# Designing a minibinder for a Streptomyces cell division protein

A tryptophan, with its broad two-ring side chain, sits in a helix near the C-terminal end of the target, a sporulation and cell division protein from Streptomyces. The binder is a helical miniprotein of 94 residues. Nothing here has been assayed: all structures and effects on binding are a model's predictions.

Target: MSIPSLPDQGMCPFGKDITVALFVKMILSSTEAVPLPARFVYDACQPYSVRLEFPHPDGDDVTRWVFARELLDAGLRRRVGEGDIRIWPPCRCCGRVDIRLLLCGTTGSALVAEPRRPLQEWLERTWEAVPPGKESALIDWDSAFQGLFP

Starting design: MSFEELLEIAEEAWEEFKKTGDMKAFIRYVRLLAQMLKIATKEEAKELLKMAKEALREYRKYYRKNNFPAGNKKYTIAFQLLKALADEAEEKLK

Here is the predicted structure of the unmutated complex.
């Protein structure tokens, strides 16, 4: 964990991100799943988004998925999703207690399962930091577009 | 520039995006709407809010119809910039 030392280095002026690190299960088949380290990251400079990151154990590479904070939050309670990301809540009928995410990339798809409670607690921290309806106040409109298309 | 001059340029960028799917044209459109909001009267801010909401609806349809590959990042960023613009227009109307 590193702390930014100087805000004038292009860092977000609202400080450090809000992160939860956890193990998810990558589901390979009906009978096989493997644990995978992951983290969910919220950065107030991108206040409408969350990132799901899978650090590579042998390298510096990180696989990243970016999607709406609202979508993840809704997925804790009901089946949601569009395009590349679909989310299923726990199923009380069958006793499944995890959250499932289907991540569809250009090279294939991955189904991951993770515990609901740490994810819900992390989301609550993000809502405490940046409440609904307050996200737009954090947009620096003069610089918002620079990182997207130089 | 006047609100009307910016609007004409913004409409050209939107039409270019609709024809090509080029995210540069879409980002240019949103940037122009943000510039227009800075100088907008309350009545013009009402118009901008309608434009942003319509753009969100059309972008969702266009994205879904064209099945943009690996486009979750592009969809999310573009959607959130339009959502932020709509939120700022609503704030100006208060």
């Amino acid at each position: 964990m590193s702390i930014p030392s100087l805000p004038d280095q292009g860092m977000c002026p609202f400080g450090k991100d809000i992160t939860v690190a956890l193990f998810v299960k990558m589901i390979l088949s009906s009978t096989e799943a493997v644990p995978l380290p992951a983290r969910f990251v919220y950065d107030a400079c991108q206040p409408y988004s969350v990132r799901l990151e899978f650090p590579h154990p042998d390298g510096d590479d990180v696989t990243r998925w970016v999607f709406a904070r609202e979508l993840l939050d809704a997925g804790l309670r009901r089946r949601v999703g569009e395009g590349d990301i679909r989310i299923w809540p726990p199923c009380r009928c069958c006793g499944r207690v995890d959250i499932r995410l289907l991540l569809c990339g250009t090279t294939g798809s991955a189904l991951v399962a993770e515990p609901r409670r740490p994810l819900q607690e992390w989301l609550e921290r993000t809502w405490e930091a940046v409440p609904p309806g307050k996200e737009s106040a954090l947009i620096d409109w003069d610089s918002a577009f620079q990182g997207l298309f130089p | 520039m006047s609100f009307e001059e910016l609007l004409e340029i913004a409409e050209e960028a939107w039409e270019e995006f609709k024809k090509t799917g080029d995210m540069k044209a879409f980002i240019r459109y949103v940037r122009l709407l943000a510039q227009m909001l800075k100088i907008a009267t309350k009545e013009e801010a009402k118009e901008l809010l309608k434009m942003a909401k319509e753009a969100l609806r059309e972008y969702r349809k266009y994205y879904r119809k064209n099945n943009f590959p690996a486009g979750n990042k592009k969809y999310t960023i573009a959607f959130q910039l339009l959502k932020a613009l709509a939120d700022e227009a609503e704030e100006k109307l208060k």

## R31H+Q80D+L81D+L85V

Is binding gained or reduced with R31H+Q80D+L81D+L85V?

Result: Reduced, by prediction. Neither the start nor this variant docks convincingly, so contacts offer no explanation. Besides changing Arg31 in helix 2, the variant trades two leucines in helix 4 for aspartate and valine, which may remove useful greasy surface.

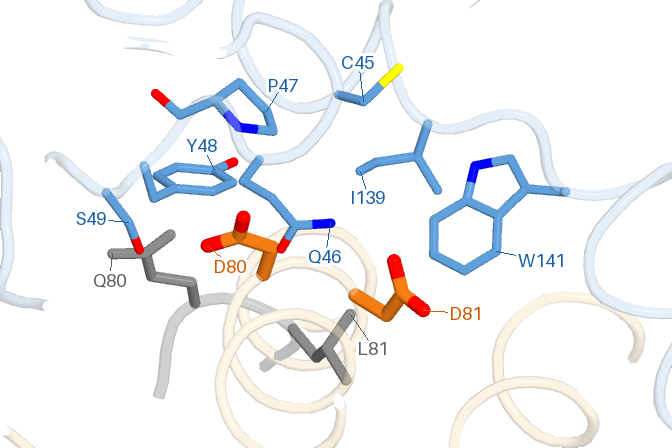
Q80D and L81D near target Gln46, Tyr48 and Trp141, with old side chains gray, new ones orange and target residues blue. These views use one predicted model apiece and draw its polar contacts as dashes; the text counts only contacts that most of the models share.

## R64S

How does the R64S variant bind compared with the starting design?

Result: About equally, the model suggests. Replacing a long, positive side chain in helix 3 with a short, neutral one leaves the binder's placement uncertain. The start is retained.

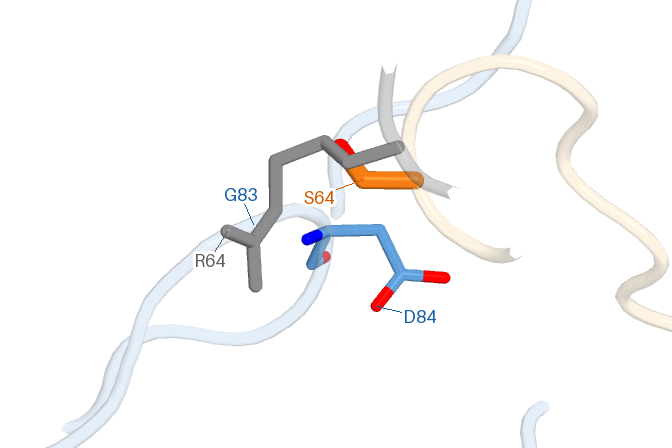
R64S near target Gly83 and Asp84, with the old binder laid onto the new pose.

## V30Y

Will the target be bound less tightly after V30Y?

Result: Yes, less tightly in the prediction. Tyrosine adds considerable bulk to helix 2, but without a reliable pose any clash is conjecture.

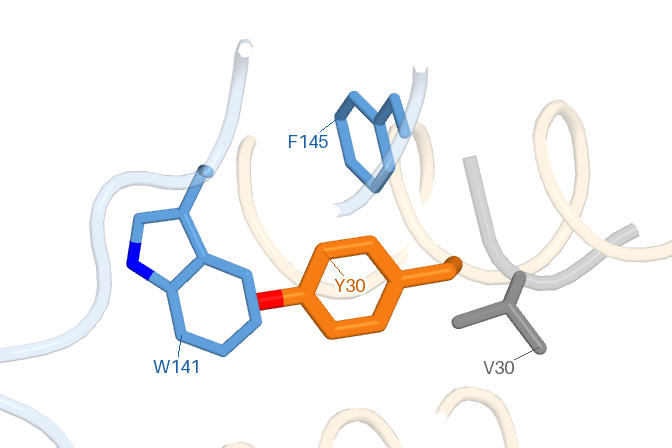
V30Y beside target Trp141 and Phe145.

## R31V+E88F

After R31V+E88F, does the binder bind more or less avidly?

Result: Less avidly, the model suggests. Charged residues in helices 2 and 4 become hydrophobic, yet no definite interface forms to explain the decline.

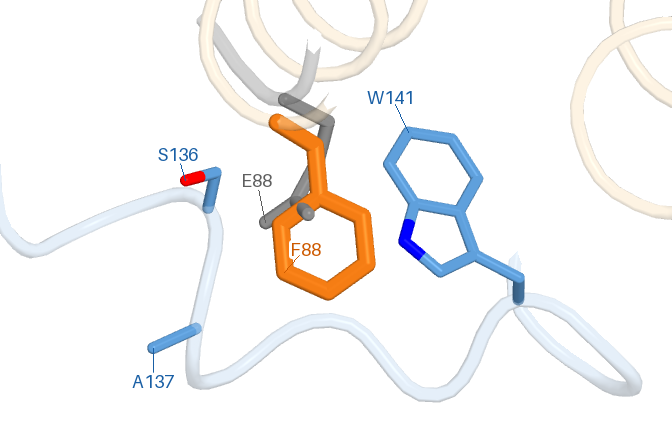
E88F beside target Ser136, Ala137 and Trp141.

## N72H+E88Y

With N72H+E88Y, does the binder become less sticky toward the target?

Result: Yes, it is predicted to be less sticky. Histidine enters a loop and tyrosine enters helix 4, with docking still unresolved. Both variants with a ring at 88 have lost ground, though each carries a second substitution.

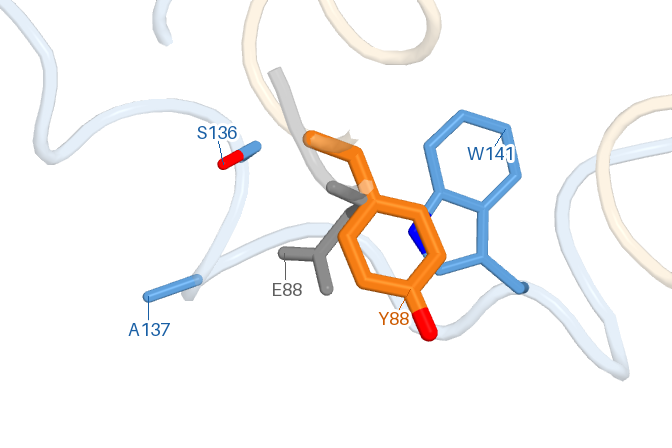
E88Y near target Ser136, Ala137 and Trp141.

## I77F+E88Q

Would the I77F+E88Q variant outcompete the starting design for the target?

Result: Plausibly not; they are modelled as evenly matched. Adding a ring and removing a charge in helix 4 yields no dependable pose, and the start remains the best design so far.

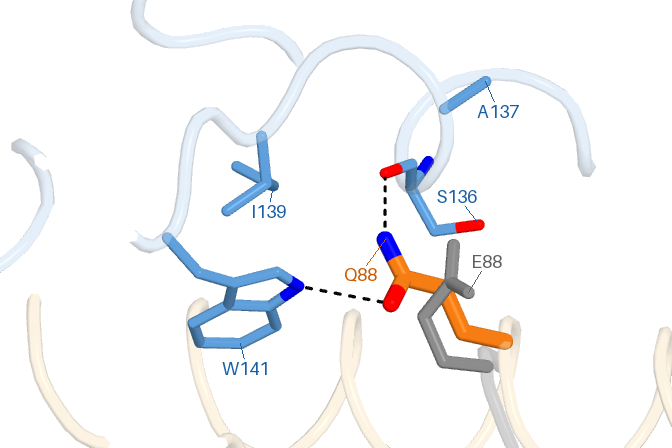
E88Q with target Ser136, Ile139 and Trp141.

## R31Y+Q80N

Does R31Y+Q80N bring a gain or a reduction in binding?

Result: A large predicted gain, and a well-defined complex appears. The binder's Tyr31, in helix 2, rests against target Phe145. Its Asn80, in helix 4, hydrogen-bonds to target Gln46, Ser49 and the backbone of Tyr48, while nestling against Gln46 and Tyr48.

An aromatic ring probably suits Phe145 better than a charged arginine does, and the shorter amide may place its donor and acceptor just where the target can use them. Neither substitution is tested alone, so they share the credit. This becomes the best design so far.

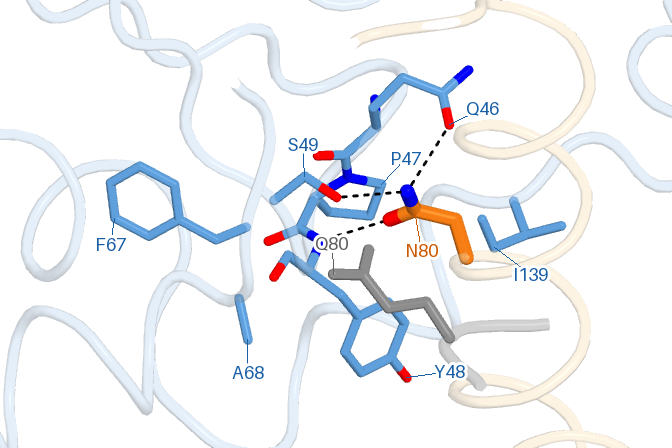
Q80N among target Gln46, Tyr48 and Ser49.

## I77A+A84D+D87E+E88L

Compared with the best design so far, how does I77A+A84D+D87E+E88L bind?

Result: Far more weakly, by prediction, with no clear pose. All four positions line helix 4. Beforehand, binder Ile77 meets target Ala144 and Leu148, Ala84 tucks among target Tyr48, Ser136, Ile139 and Trp141, and binder Asp87 and Glu88 hydrogen-bond to Tyr48 and Ser136 respectively. Burying a charge at 84 is a likely cost, though the others may contribute.

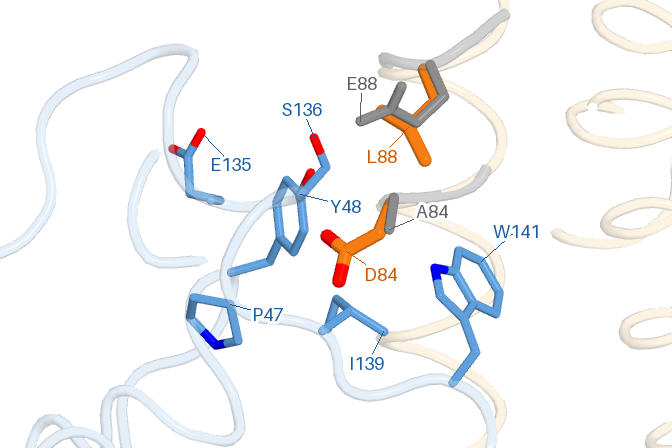
A84D and E88L near target Tyr48, Ser136 and Trp141, with the variant laid onto the earlier pose.

## K24R+E88A

Is the target held less tightly after K24R+E88A?

Result: Yes, less tightly in the model. Binder Lys24, in helix 2, only grazes target Pro150, and arginine makes no lasting contact. Alanine at 88 cannot supply the glutamate's hydrogen bond to target Ser136, and binder Ala84 also loses touch with that serine. This loosening around Ser136 seems the likelier cause.

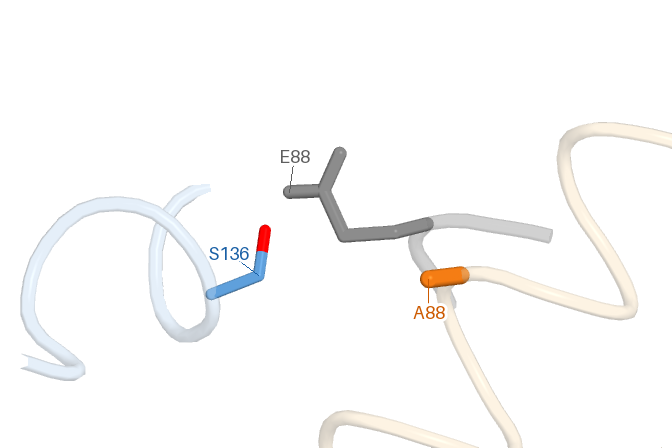
E88A opposite target Ser136.

## N80G+L81D+D87L+E88W

Does N80G+L81D+D87L+E88W make the binder more or less avid?

Result: Much less avid, the model suggests, and the docking becomes uncertain. The variant removes the hydrogen-bonding groups of binder Asn80, Asp87 and Glu88. It also puts a charge in place of Leu81, which lies against target Trp141, Ala144 and Phe145. The polar and hydrophobic contacts of helix 4 are disturbed together, so their costs cannot be separated.

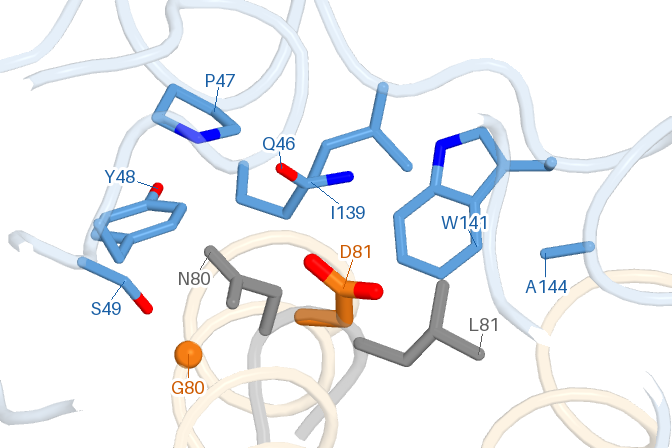
L81D and N80G near target Gln46, Tyr48, Ser49 and Trp141.

## A78L

Does A78L leave the binder less sticky toward the target?

Result: No, it is predicted to be stickier. Alanine at this helix 4 position hardly reaches target Leu148, whereas leucine packs against it. The added hydrophobic contact probably explains the gain, which comes even though binder Arg60 stops packing against target Glu82. A78L is carried forward.

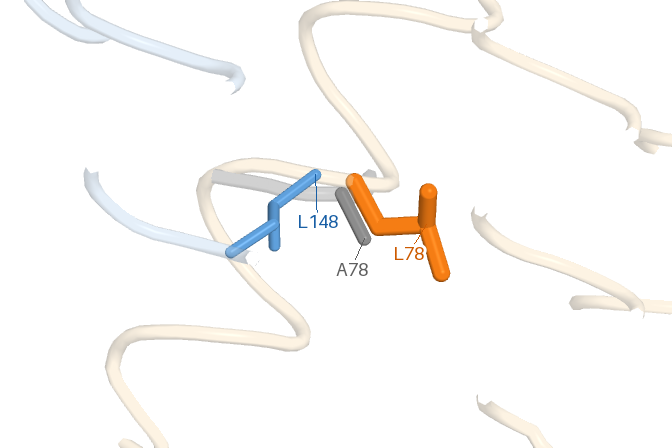
A78L next to target Leu148.

## Y31L+A34D+K83L+A84P

Would Y31L+A34D+K83L+A84P outcompete the best design so far?

Result: No, it is expected to lose by a wide margin, and it has no settled pose. In helix 2, the binder gives up the Tyr31 ring against target Phe145 and Phe149, and gains a charge at 34, where alanine faces target Trp141 and Phe145. In helix 4, Leu83 cannot keep the lysine's salt bridge to target Glu70, and Pro84 may distort the backbone. Any of these could hurt.

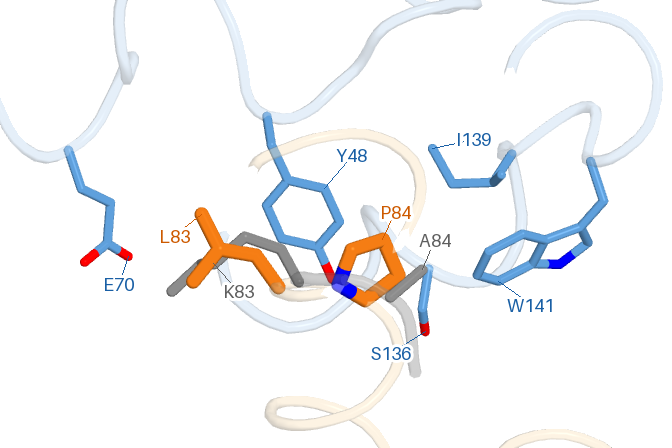
A84P and K83L near target Tyr48, Glu70 and Trp141.

## M23F

Is binding gained or reduced with M23F?

Result: Neither; predicted binding is about unchanged. This binder loop position makes no steady contact with the target as methionine or phenylalanine, so the ring presumably has nothing to grip. It is not kept.

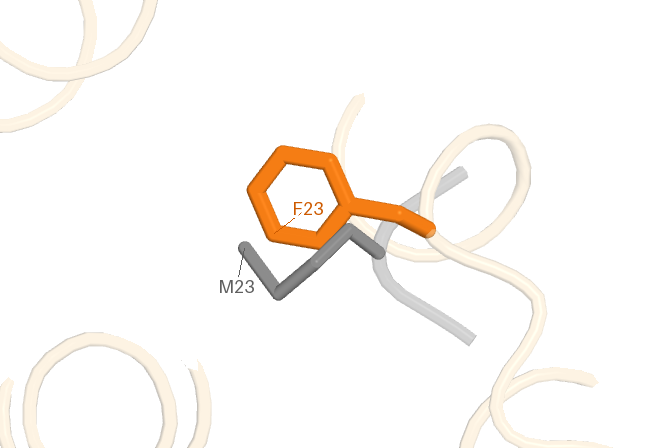
M23F, with no target residue close enough to be drawn.

## L81I+A84Q+L85K+E88Q

How does L81I+A84Q+L85K+E88Q bind relative to the best design so far?

Result: Far more weakly in the prediction, although it still docks. Binder Ile81 keeps target Ala144 and Phe145 but misses Trp141. Binder Gln84 hydrogen-bonds to the backbone of target Ser136 and Ile139, yet gives up Tyr48 and Trp141. Lys85 sets a charged side chain against that tryptophan, and Gln88 loses the hydrogen bond to Ser136.

Other contacts shift in both directions. Poorer hydrophobic cover of Trp141 may well outweigh the new hydrogen bonds.

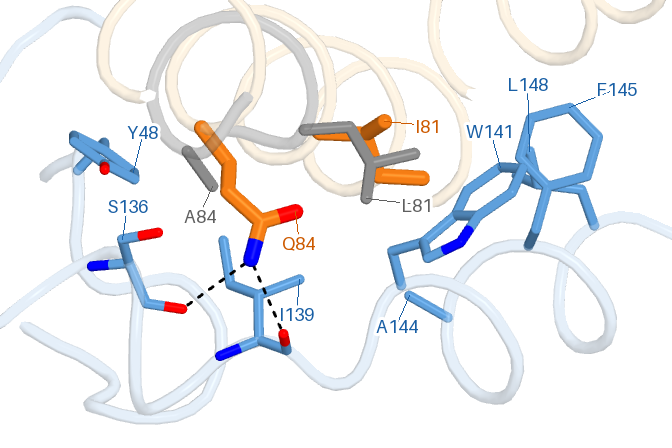
A84Q and L81I around target Ser136, Ile139, Trp141 and Phe145.

## A34K+Y63H+R64D+L85P

Will binding be less tight after A34K+Y63H+R64D+L85P?

Result: Yes, much less tight by prediction, with no trustworthy pose. Binder Tyr63 and Arg64, in helix 3, merely brush target Asp84 and Glu82. Suspicion falls more on the long, charged Lys34, where alanine fits against target Trp141 and Phe145, and on Pro85, which replaces a leucine touching Trp141 and may kink helix 4.

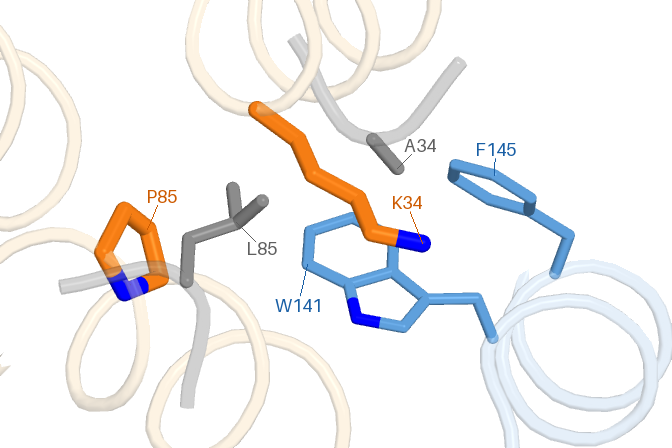
A34K and L85P beside target Trp141 and Phe145.

## L78I+L81R

After L78I+L81R, is the target bound more or less avidly?

Result: Far less avidly, the model suggests, and the binder loses its defined position. Isoleucine at 78 keeps a hydrophobic side chain for target Leu148, though differently branched. Arginine at 81 brings bulk and charge to the spot where leucine meets target Trp141, Ala144 and Phe145, making it the more probable culprit.

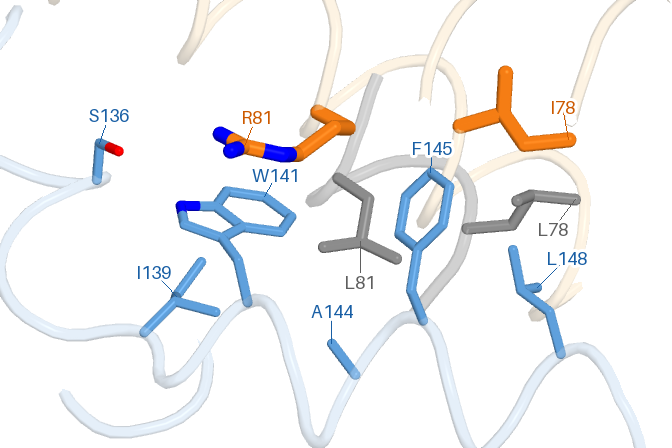
L81R and L78I near target Trp141, Phe145 and Leu148.

## Y63V+N67Q+A84L+E88N

With Y63V+N67Q+A84L+E88N, does the binder become less sticky?

Result: Yes, far less sticky in the model. Binder Val63 loses a faint contact with target Asp84, while Gln67, in a loop, settles against target Thr106. Leu84 touches the same four target residues as alanine, and Asn88 lacks the hydrogen bond to Ser136.

Elsewhere, binder Thr76 leaves target Val66, and binder Phe79 exchanges target Tyr48 for Phe67. The larger residue at 84 may be nudging helix 4 aside, but the contacts only partly explain so large a drop.

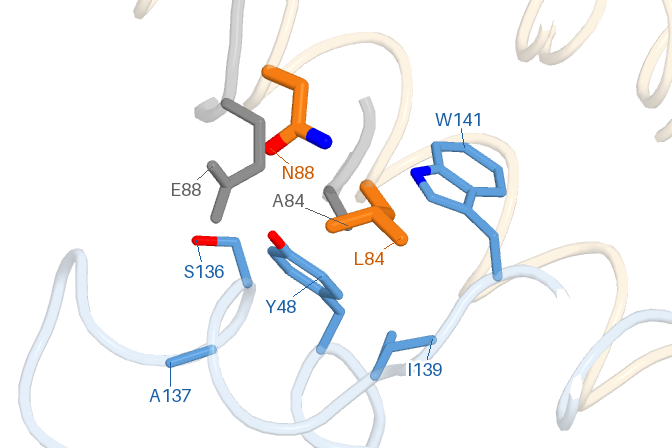
A84L and E88N near target Tyr48, Ser136, Ile139 and Trp141.

## M1P+K24I+A34S+I77T

Would M1P+K24I+A34S+I77T outcompete the best design so far?

Result: Yes, it is predicted to. Binder Ile24 packs against target Pro150, where lysine makes no steady contact in the preceding design. Ser34 is small enough to keep alanine's contacts with target Trp141 and Phe145. Thr77 retains target Ala144 and Leu148 while giving up Gly147, and position 1 stays clear of the target.

The new hydrophobic contact at 24 is a plausible source of the gain, but no variant isolates it. All four substitutions are kept.

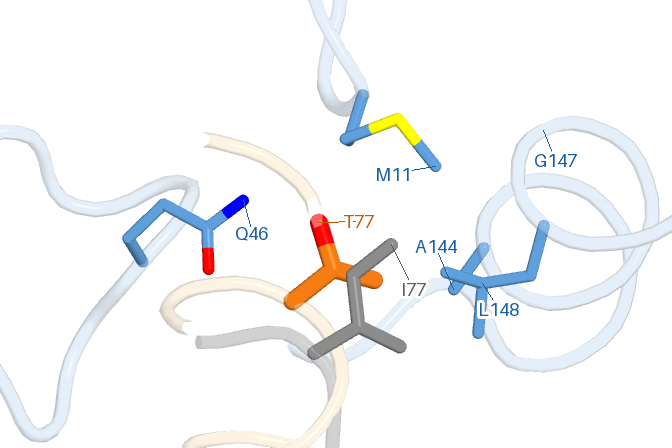
I77T near target Ala144, Gly147 and Leu148.

## What this target wants from a binder

The best design overall carries M1P+K24I+R31Y+A34S+I77T+A78L+Q80N. It has a confidently modelled interface and is predicted to bind far better than the start.

Final design: PSFEELLEIAEEAWEEFKKTGDMIAFIRYVYLLSQMLKIATKEEAKELLKMAKEALREYRKYYRKNNFPAGNKKYTTLFNLLKALADEAEEKLK

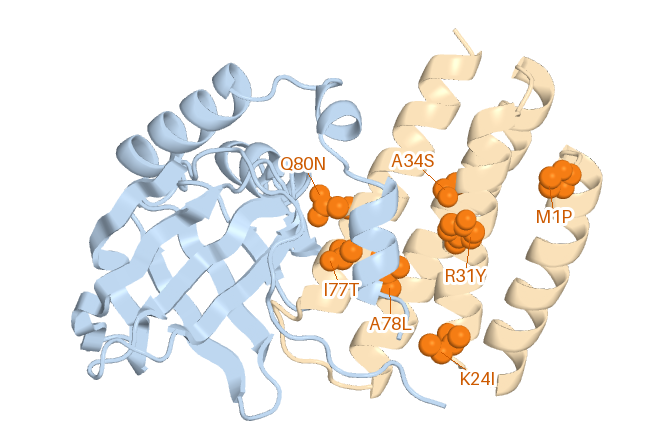
The final complex, with the target pale blue, the binder pale orange and side chains that differ from the start as orange spheres.

The predictions favor hydrophobic cover for the target's stretch from Trp141 to Pro150. Binder helix 4 supplies leucines at 81 and 85 against Trp141, and another at 78 against Leu148. Helix 2 adds Val30 and the ring of Tyr31 against Phe145, Ile27 against Leu148 and Phe149, and Ile24 against Pro150. Small side chains appear to suit the close quarters beside Trp141: alanine or serine at 34, and alanine at 84. Position 77 accommodates isoleucine or threonine.

Alongside this patch, the predictions favor well-placed polar groups. Binder Asn80 hydrogen-bonds to target Gln46, Ser49 and the Tyr48 backbone, Asp87 to Tyr48, and Glu88 to Ser136. Binder Lys83 and Arg60 form salt bridges with target Glu70 and Glu82 respectively.

They disfavor charges at binder positions 34, 81, 84 and 85, bulk at 84, proline within helix 4, and loss of the hydrogen bonds at 80 and 88. These warnings come from variants with several substitutions, so each is an inference about an individual position.